The target was a putative restriction endonuclease domain-containing protein from Bacteroidota.

Target sequence: MELPRINASEEVQAENIASYNHAKLVYRLGKSFSRYDTQYDILPELKFELSYGRAKPDIAICEPAEADWLRDVIRPTTPPLMAVQILSPRQALSDLTDKVLDVYFPSGTLVVWLVIPHFRQVTVMTPQGQTTLTTGIVRDDRTGIELDLAHIFA

Starting minibinder sequence: DEDDEDNEDVPEEELTPAQREIRTIKRIFRRAAYLVMQIAGAKGLPAEEVIAMIQPLYGVRKRLIKQVRARDEALNQ

Here is the predicted structure of the unmutated complex.
């Protein structure tokens, strides 16, 4: 039995994605949202410096902007139109809902989709309230973005 | 993840006095904002209007947190 092999496997997971299900969902969400590539920038794993704190959505939906390949930006300050957060095995749900109230909403991100893999669930949070689906299609009327839950949880 | 605002999952005994005060401020204002959103949401107001109604609370929170940090920095010179 080799201890370094176990550690190397865990390090690879930390460098790429936090967990297997998290990694699978990030990819499937990106694939599902790619139909909107002409309307929005779909940005996985980007950390933002928002006016009320830092946040790193698993997927950010943003107004499109021209990339400057000669002048990169670390921690952009413009809030995403929508954020998707996937609950990881090491997080409490309150960690995510607190971030929504403390950082996302006051900074101007007014819709956050919380993906809870254990229950195959998406909860939509807005300042007006929240709704939860475990089947069917989640739809955000402001962006026009739809997600078929069967496609990410298959 | 080195920002003081990102340590909500740290046990209280591992926080400095300033960090504990900031955690308390955030919890108080989060509850207040949530209650206002529940009332405004029940009235059917658009999300932008709901946030505009509670924006002063976030402004006060931001100023209080800034004051706590300034006092902490002065004590640790």
């Amino acid at each position: 039995m080799e201890l370094p092999r176990i550690n190397a496997s865990e390090e690879v997971q930390a460098e790429n994605i936090a967990s297997y299900n998290h990694a699978k969902l990030v990819y499937r969400l990106g694939k599902s949202f790619s139909r909107y590539d002409t309307q929005y920038d779909i940005l996985p794993e980007l950390k933002f410096e928002l006016s009320y704190g830092r946040a790193k959505p698993d997927i950010a939906i943003c107004e499109p902007a021209e990339a400057d390949w000669l002048r990169d930006v670390i921690r952009p300050t413009t809030p995403p139109l929508m954020a998707v957060q996937i609950l990881s095995p090491r997080q409490a749900l309150s960690d995510l809902t607190d971030k929504v109230l403390d950082v996302y909403f006051p900074s101007g991100t007014l819709v956050v989709w919380l993906v809870i893999p254990h229950f195959r669930q998406v909860t939509v949070m807005t300042p007006q309230g929240q709704t939860t689906l475990t089947t069917g299609i989640v739809r955000d009327d402001r962006t026009g973005i739809e997600l078929d839950l069967a496609h990410i949880f298959a | 993840d080195e920002d003081d605002e990102d340590n909500e999952d740290v046990p209280e005994e591992e926080l400095t006095p300033a960090q504990r005060e900031i955690r308390t401020i955030k919890r108080i204002f989060r509850r207040a904002a949530y209650l206002v959103m529940q009332i405004a949401g029940a009235k059917g107001l658009p999300a932008e209007e709901v946030i505009a109604m509670i924006q002063p609370l976030y402004g006060v929170r931001k100023r209080l947190i800034k004051q706590v940090r300034a006092r902490d920095e002065a004590l640790n010179q």

All structures and binding changes described here were predicted computationally, and none was observed experimentally.

## Mutant 1

Versus the starting sequence, the P46→S/I51→T mutant was predicted to be the weaker binder and was discarded. In binder helix 2, I51 had packed against target F105, L110 and P127, whereas the smaller, polar threonine reached only L110, a likely cause of the decline. Loop position 46 grazed target Q128 either way.

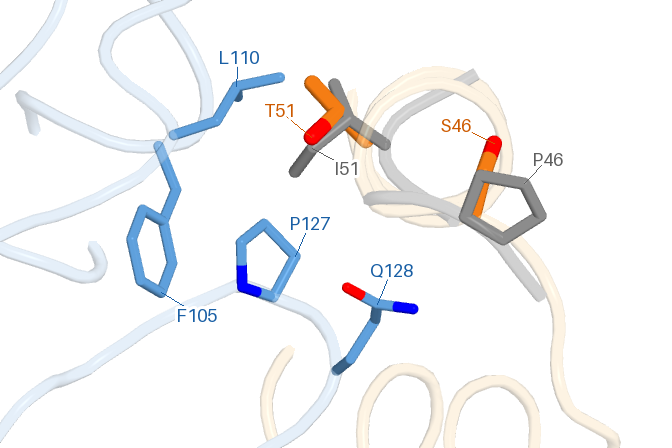
I51→T and P46→S near target F105, L110, P127 and Q128, with old side chains in gray, new ones in orange and target residues in blue. The close-ups each come from a single predicted structure, whose polar contacts are dashed; some don't hold up in repeat predictions, and the text doesn't count them.

## Mutant 2

Our model suggested that A47→N with Y58→S severely hindered target recognition, and no reliable complex emerged. Both sites lay in helix 2, where A47 had rested against target P127 and Q128, and Y58 had contacted target Y52 and P106 and hydrogen-bonded to the L101 backbone. Either crowding by asparagine or lost packing with serine could have contributed.

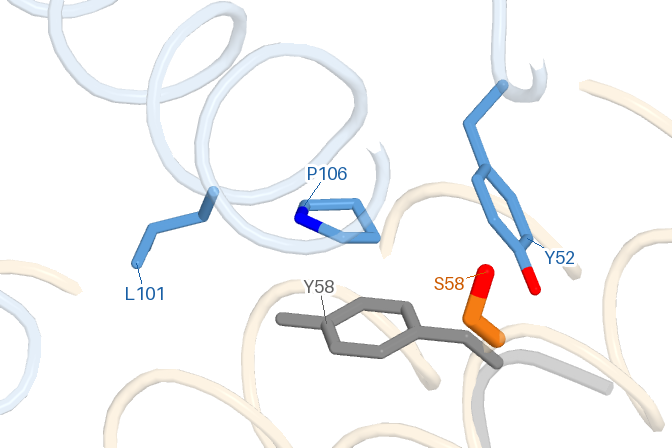
Y58→S, overlaid on the parent pose, with target Y52, L101 and P106.

## Mutant 3

With K26→N, L45→K, E48→A and K62→R introduced, predicted affinity fell sharply, leaving the binder's placement uncertain. K26 had only brushed target D102. However, the L45 backbone had hydrogen-bonded to target Q128, E48 had packed against L110, and K62 had engaged Y52 and the S51 backbone. The loss could not be assigned to one substitution.

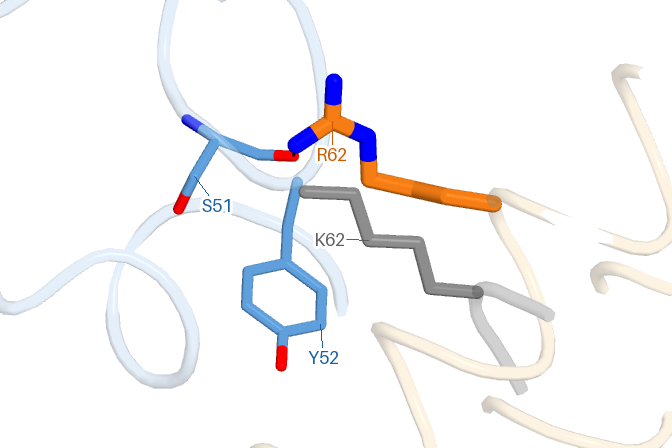
K62→R with target S51 and Y52.

## Mutant 4

With D3→S, D6→E, R30→N and A47→V, modelled binding weakened greatly, and no dependable pose was found. The two N-terminal loop residues had made little contact, but R30 in helix 1 had formed salt bridges with target D98 and D102. Short, neutral asparagine could not supply that charge, and valine may have crowded target P127 and Q128.

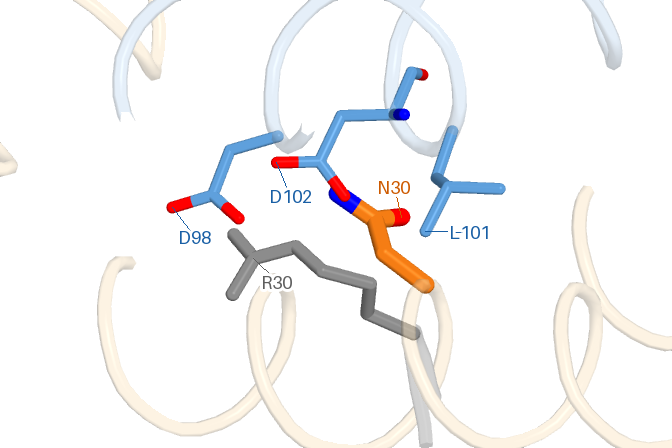
R30→N, superimposed on the parent pose, with target D98, L101 and D102.

## Mutant 5

Relative to the parent sequence, the R30→K/Y58→F mutant was probably a far weaker binder, with no credible docking arrangement. Lysine kept the charge but lacked the broad guanidinium group suited to bridging target D98 and D102. Phenylalanine lacked the hydroxyl available to bond with the target L101 backbone. Neither explanation was tested separately.

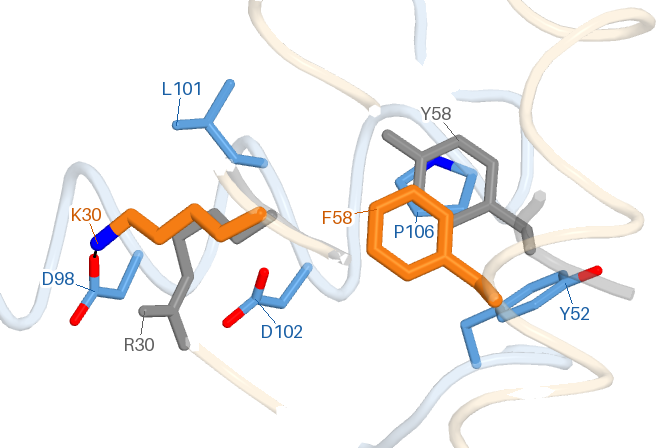
Y58→F and R30→K with target Y52, D98, L101, D102 and P106.

## Mutant 6

The model suggested that Y34→R with Y58→M enhanced recognition, and this mutant became the parent sequence. In helix 1, R34 packed against target L101, which tyrosine had hardly reached, and brought positive charge toward an acidic surface. M58 retained packing with target Y52 and P106 but gave up the hydrogen bond to L101. That bond was evidently dispensable here, although the gain could have come from either substitution.

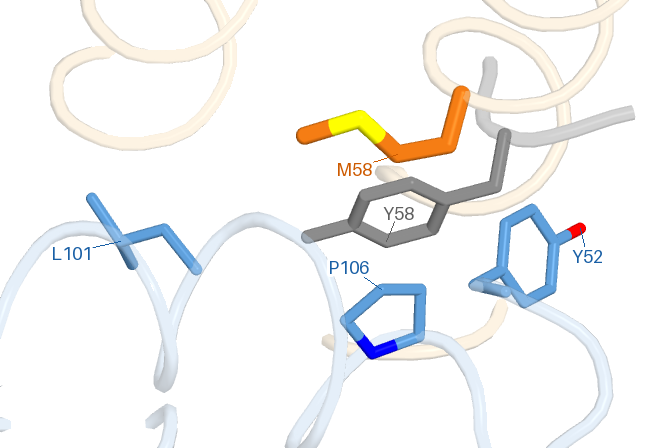
Y58→M with target Y52, L101 and P106.

## Mutant 7

With D9→N and I54→L introduced, computed affinity rose, and both were carried forward. Loop residue D9 had sat close to the like-charged target D95, whereas neutral asparagine lightly touched A92 and D95, plausibly relieving repulsion. Binder position 54 in helix 2 remained in marginal contact with target F105, while M58 gained packing against D102.

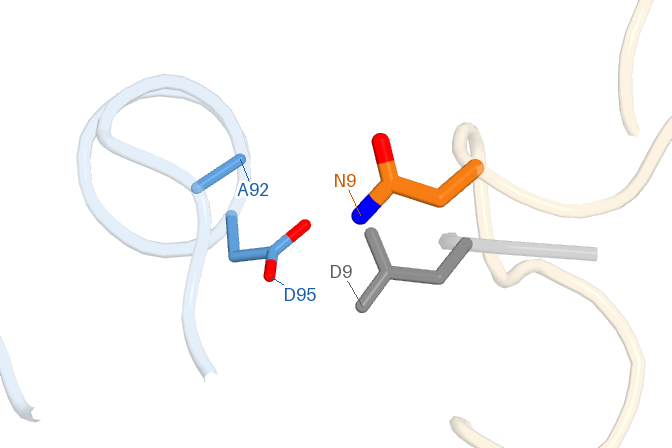
D9→N near target A92 and D95, with the earlier binder overlaid on the new pose.

## Mutant 8

With M37→Q, A47→S, V50→P and Q55→A, predicted binding deteriorated sharply, and the complex could not be modelled reliably. M37 had covered target L101, F105 and P127, with A47 and V50 also meeting P127, while Q55 had engaged Y52 and P106. The substitutions put polar groups against a nonpolar patch, shortened residue 55 and placed a potentially disruptive proline in helix 2.

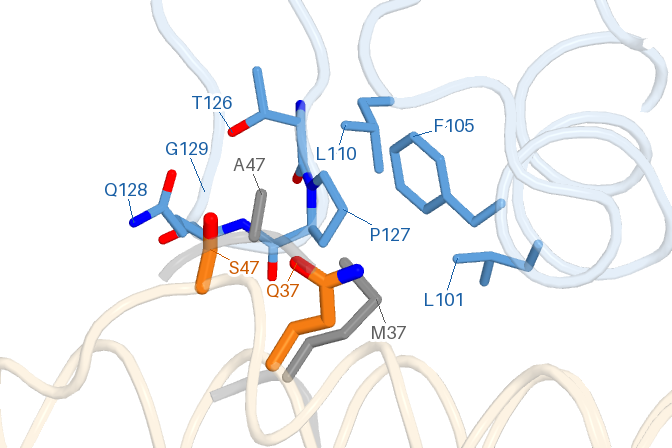
M37→Q and A47→S, overlaid on the parent pose, near target L101, F105, L110, P127 and Q128.

## Mutant 9

Versus the parent sequence, the D1→N/E14→Q mutant was predicted to bind about equally well and was not retained. Neither loop position had a persistent target contact before or after, suggesting that removing acidic charge away from the interface mattered little.

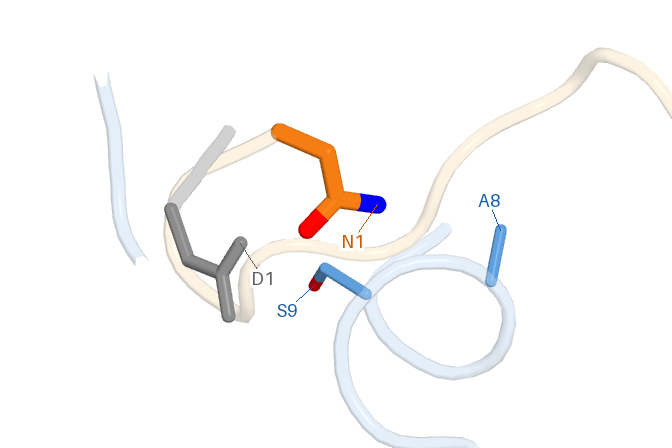
D1→N with target A8 and S9, the earlier binder superimposed on the new pose.

## Mutant 10

Our model suggested that D1→N, E48→D, Q55→M and R61→M together strongly hindered recognition, leaving the pose undetermined. R61 in helix 2 had held target D102 through a salt bridge, packing and a backbone hydrogen bond, and methionine could not replace the polar interactions. Shortening E48 may also have disturbed its salt bridge with target R142, while M55 lacked a donor for the target P106 backbone.

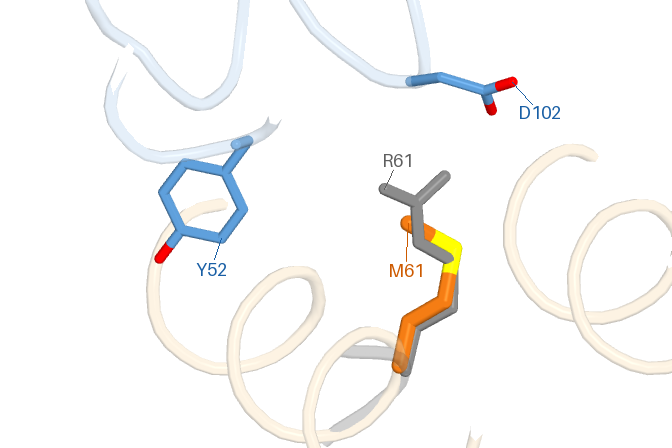
R61→M, laid over the parent pose, with target Y52 and D102.

## Mutant 11

With N9→S and I51→S introduced, predicted affinity dropped steeply. Binder position 9 lost its light contacts, and serine at 51 exchanged packing against target F105, L110 and P127 for a hydrogen bond to the F105 backbone. The salt bridge from binder E48 to target R142 also disappeared, as did packing between M58 and target D102. As in mutant 1, a small polar residue seemed a poor substitute for nonpolar packing.

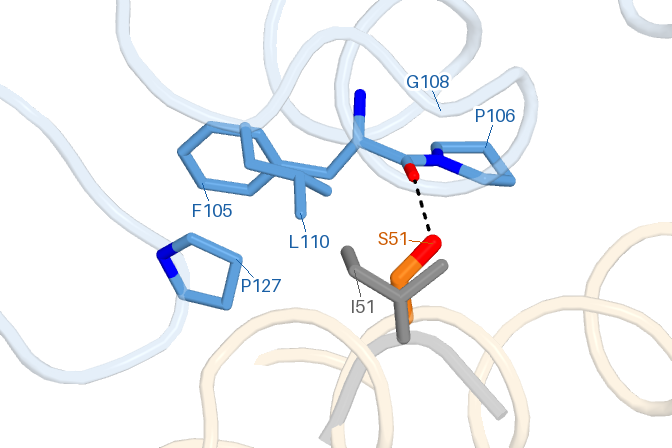
I51→S with target F105, P106, G108, L110 and P127.

## Mutant 12

With L54→Y and R61→M, computed binding weakened greatly. Tyrosine gained packing and a backbone hydrogen bond with target L101, but M61 no longer engaged D102. The binder shifted, separating A47 from target Q128 and E48 from L110 and R142. The new contacts apparently failed to offset these losses, and tyrosine itself may have forced the movement.

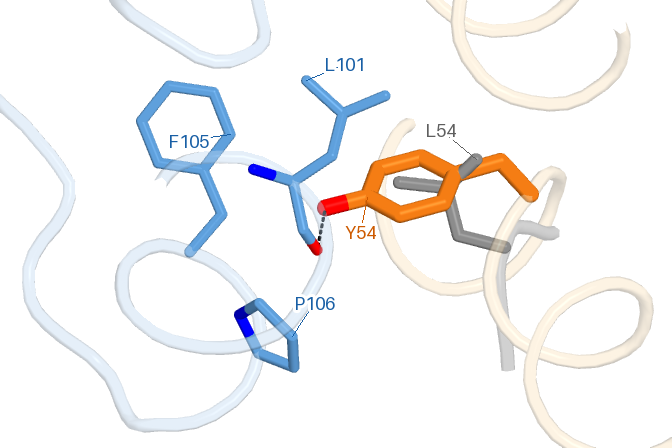
L54→Y near target L101, F105 and P106, with the earlier binder overlaid on the new pose.

## Mutant 13

Compared with the parent sequence, the R30→E/R61→K mutant was probably a much weaker binder and had no trustworthy pose. Both arginines had paired with target D102, and R30 also with D98. Glutamate would be expected to repel these aspartates, while lysine might not reproduce the hydrogen-bonding geometry of R61.

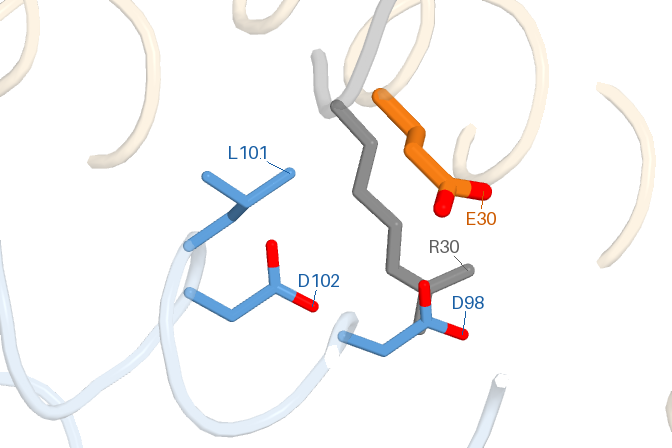
R30→E with target D98, L101 and D102.

## Mutant 14

The model suggested that D1→N with V50→L greatly impaired recognition. Position 1 still made no lasting contact. Leucine packed against target P127 as valine had, but the binder moved and M58 lost contact with target D102. Since D1→N had been tolerated in mutant 9, the larger side chain at 50 was the likelier cause.

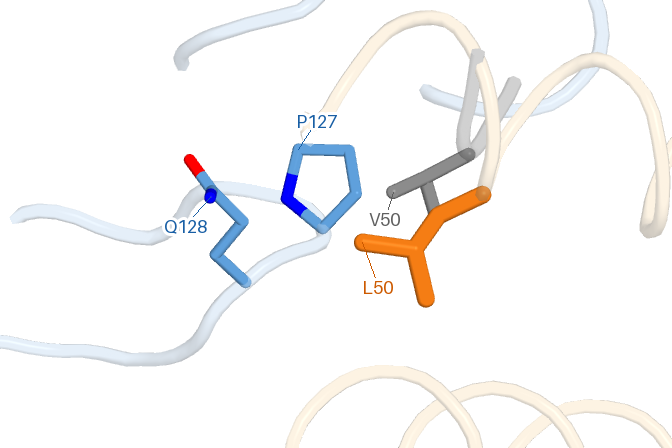
V50→L with target P127 and Q128.

## Mutant 15

With A47→F and L54→F introduced, modelled affinity fell sharply. F47 added target L110 to its contacts with P127 and Q128, while binder residue 54 went from grazing target F105 to grazing Y52. The binder repositioned, bringing helix 1 against target Y52 and P106 and breaking the salt bridge from R30 to target D98. The added bulk seemed to displace more useful interactions.

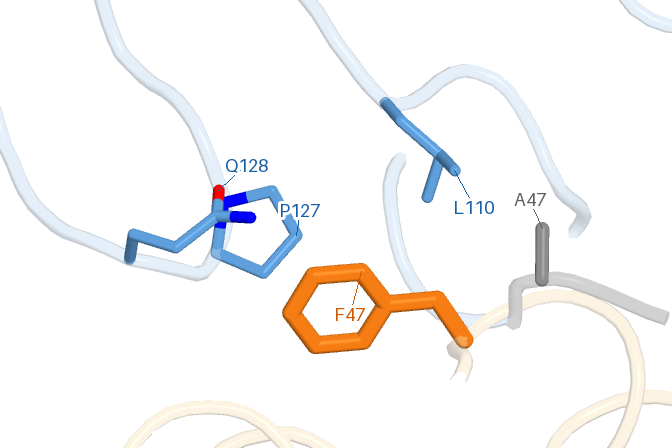
A47→F near target L110, P127 and Q128, with the earlier binder superimposed on the new pose.

## Mutant 16

With A47→D, E48→K, L54→A and R61→K, predicted binding declined drastically, and no convincing complex was obtained. Aspartate put charge where alanine had fitted against target P127 and Q128, and lysine at 48 could have turned attraction to target R142 into repulsion. A54 removed a marginally contacting side chain, and K61 again altered the partner of target D102.

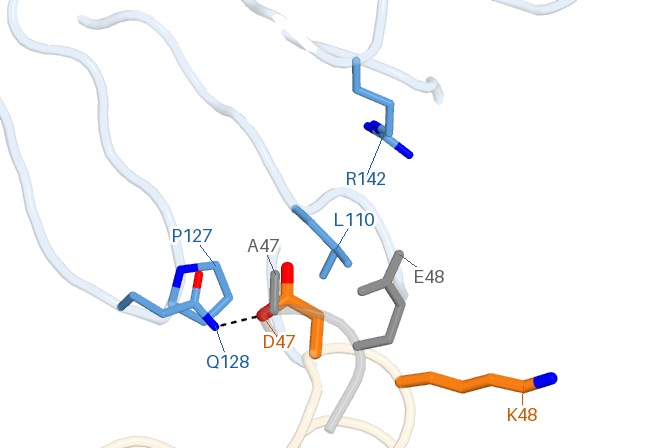
A47→D and E48→K with target L110, P127, Q128 and R142.

## Mutant 17

Versus the parent sequence, the D6→E/I51→T/G59→P/Q67→E mutant was probably far weaker in binding, and its orientation was unresolved. E6 preserved a negative charge that had lain near target D102, and T51 repeated a polar replacement at the hydrophobic patch. Proline may have distorted helix 2 where G59 had skirted target Y52. Q67 had lacked any stable contact.

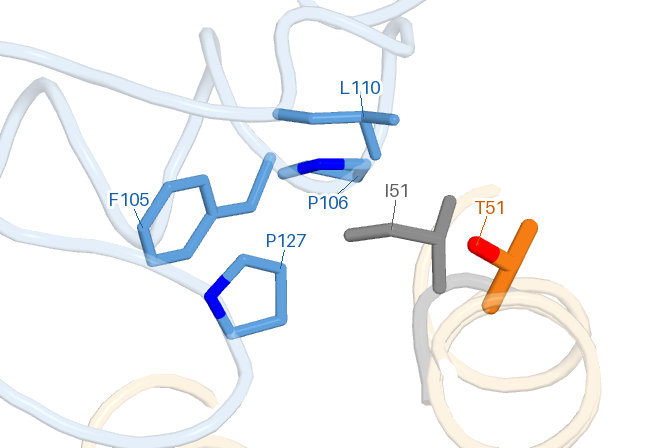
I51→T, overlaid on the parent pose, with target F105, P106, L110 and P127.

## Mutant 18

Our model suggested that D1→N, I51→V, Q55→K and K62→N together enhanced recognition, and this mutant became the parent sequence. Unlike the similarly sized threonine, nonpolar valine preserved packing against target F105, L110 and P127. K55 kept the interactions of glutamine with target Y52 and P106 and added packing against Y52, a possible source of the gain. N1 brushed target R54, N62 lost the hydrogen bond to target S51, and M58 no longer packed against target D102. Individual contributions were not isolated.

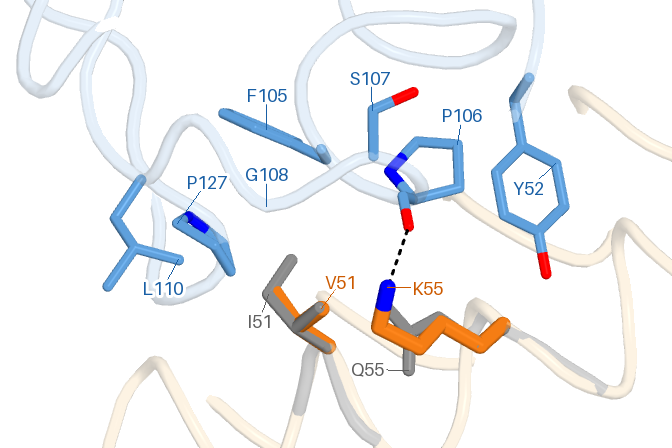
I51→V and Q55→K near target Y52, F105, P106, L110 and P127.

## Mutant 19

With E8→Q, R34→V, A47→G and R61→H introduced, predicted affinity fell steeply, and the binder could not be placed reliably. Q8 removed a like charge near target D98, but the mutant also gave up the arginines that had formed salt bridges with target D98 (R34) and D102 (R61). Glycine additionally removed the methyl group facing target P127 and Q128. These losses presumably outweighed any relief of repulsion.

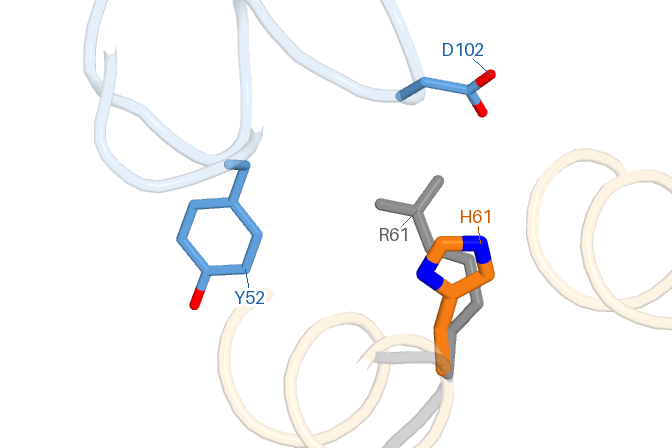
R61→H, superimposed on the parent pose, with target Y52 and D102.

## Final design and target preferences

Mutant 18 was the best design overall and was predicted to bind far better than the starting sequence, with a confidently modelled interface. It carried D1→N, D9→N, Y34→R, I51→V, I54→L, Q55→K, Y58→M and K62→N.

Final sequence: NEDDEDNENVPEEELTPAQREIRTIKRIFRRAARLVMQIAGAKGLPAEEVVAMLKPLMGVRNRLIKQVRARDEALNQ

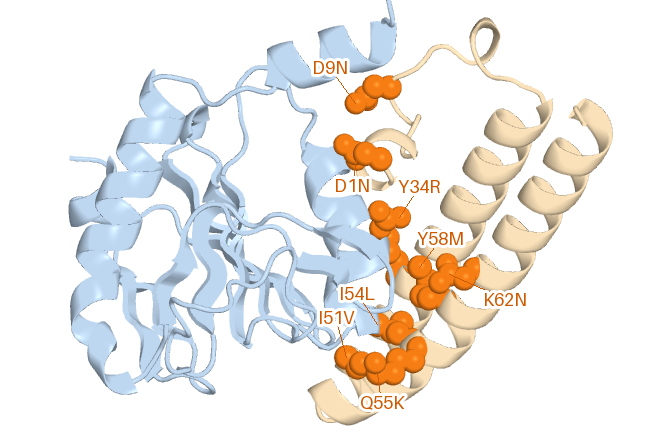
The final complex, with the target in pale blue, the binder in pale orange and side chains differing from the start as orange spheres.

The predictions favored arginines at binder positions 30, 34 and 61, facing target D98 and D102. Every mutant that replaced one fared far worse, even with lysine, although each carried other substitutions. Neutral asparagine suited position 9, where it hydrogen-bonded to target D95 in the final model.

Against the nonpolar patch of target L101, F105, L110 and P127, the predictions favored a close fit from binder M37, A47, V50 and valine or isoleucine at 51. Lysine at 55 and methionine at 58 provided long, flexible side chains against target Y52 and P106. At the edge, the favored designs kept E48 paired with target R142 and the L45 backbone bonded to target Q128.

The modelled outcomes argued against polar residues at binder positions 47 and 51, extra bulk at 47 and 50, aromatic rings at 54, proline within helix 2, and acidic side chains facing the target's aspartates.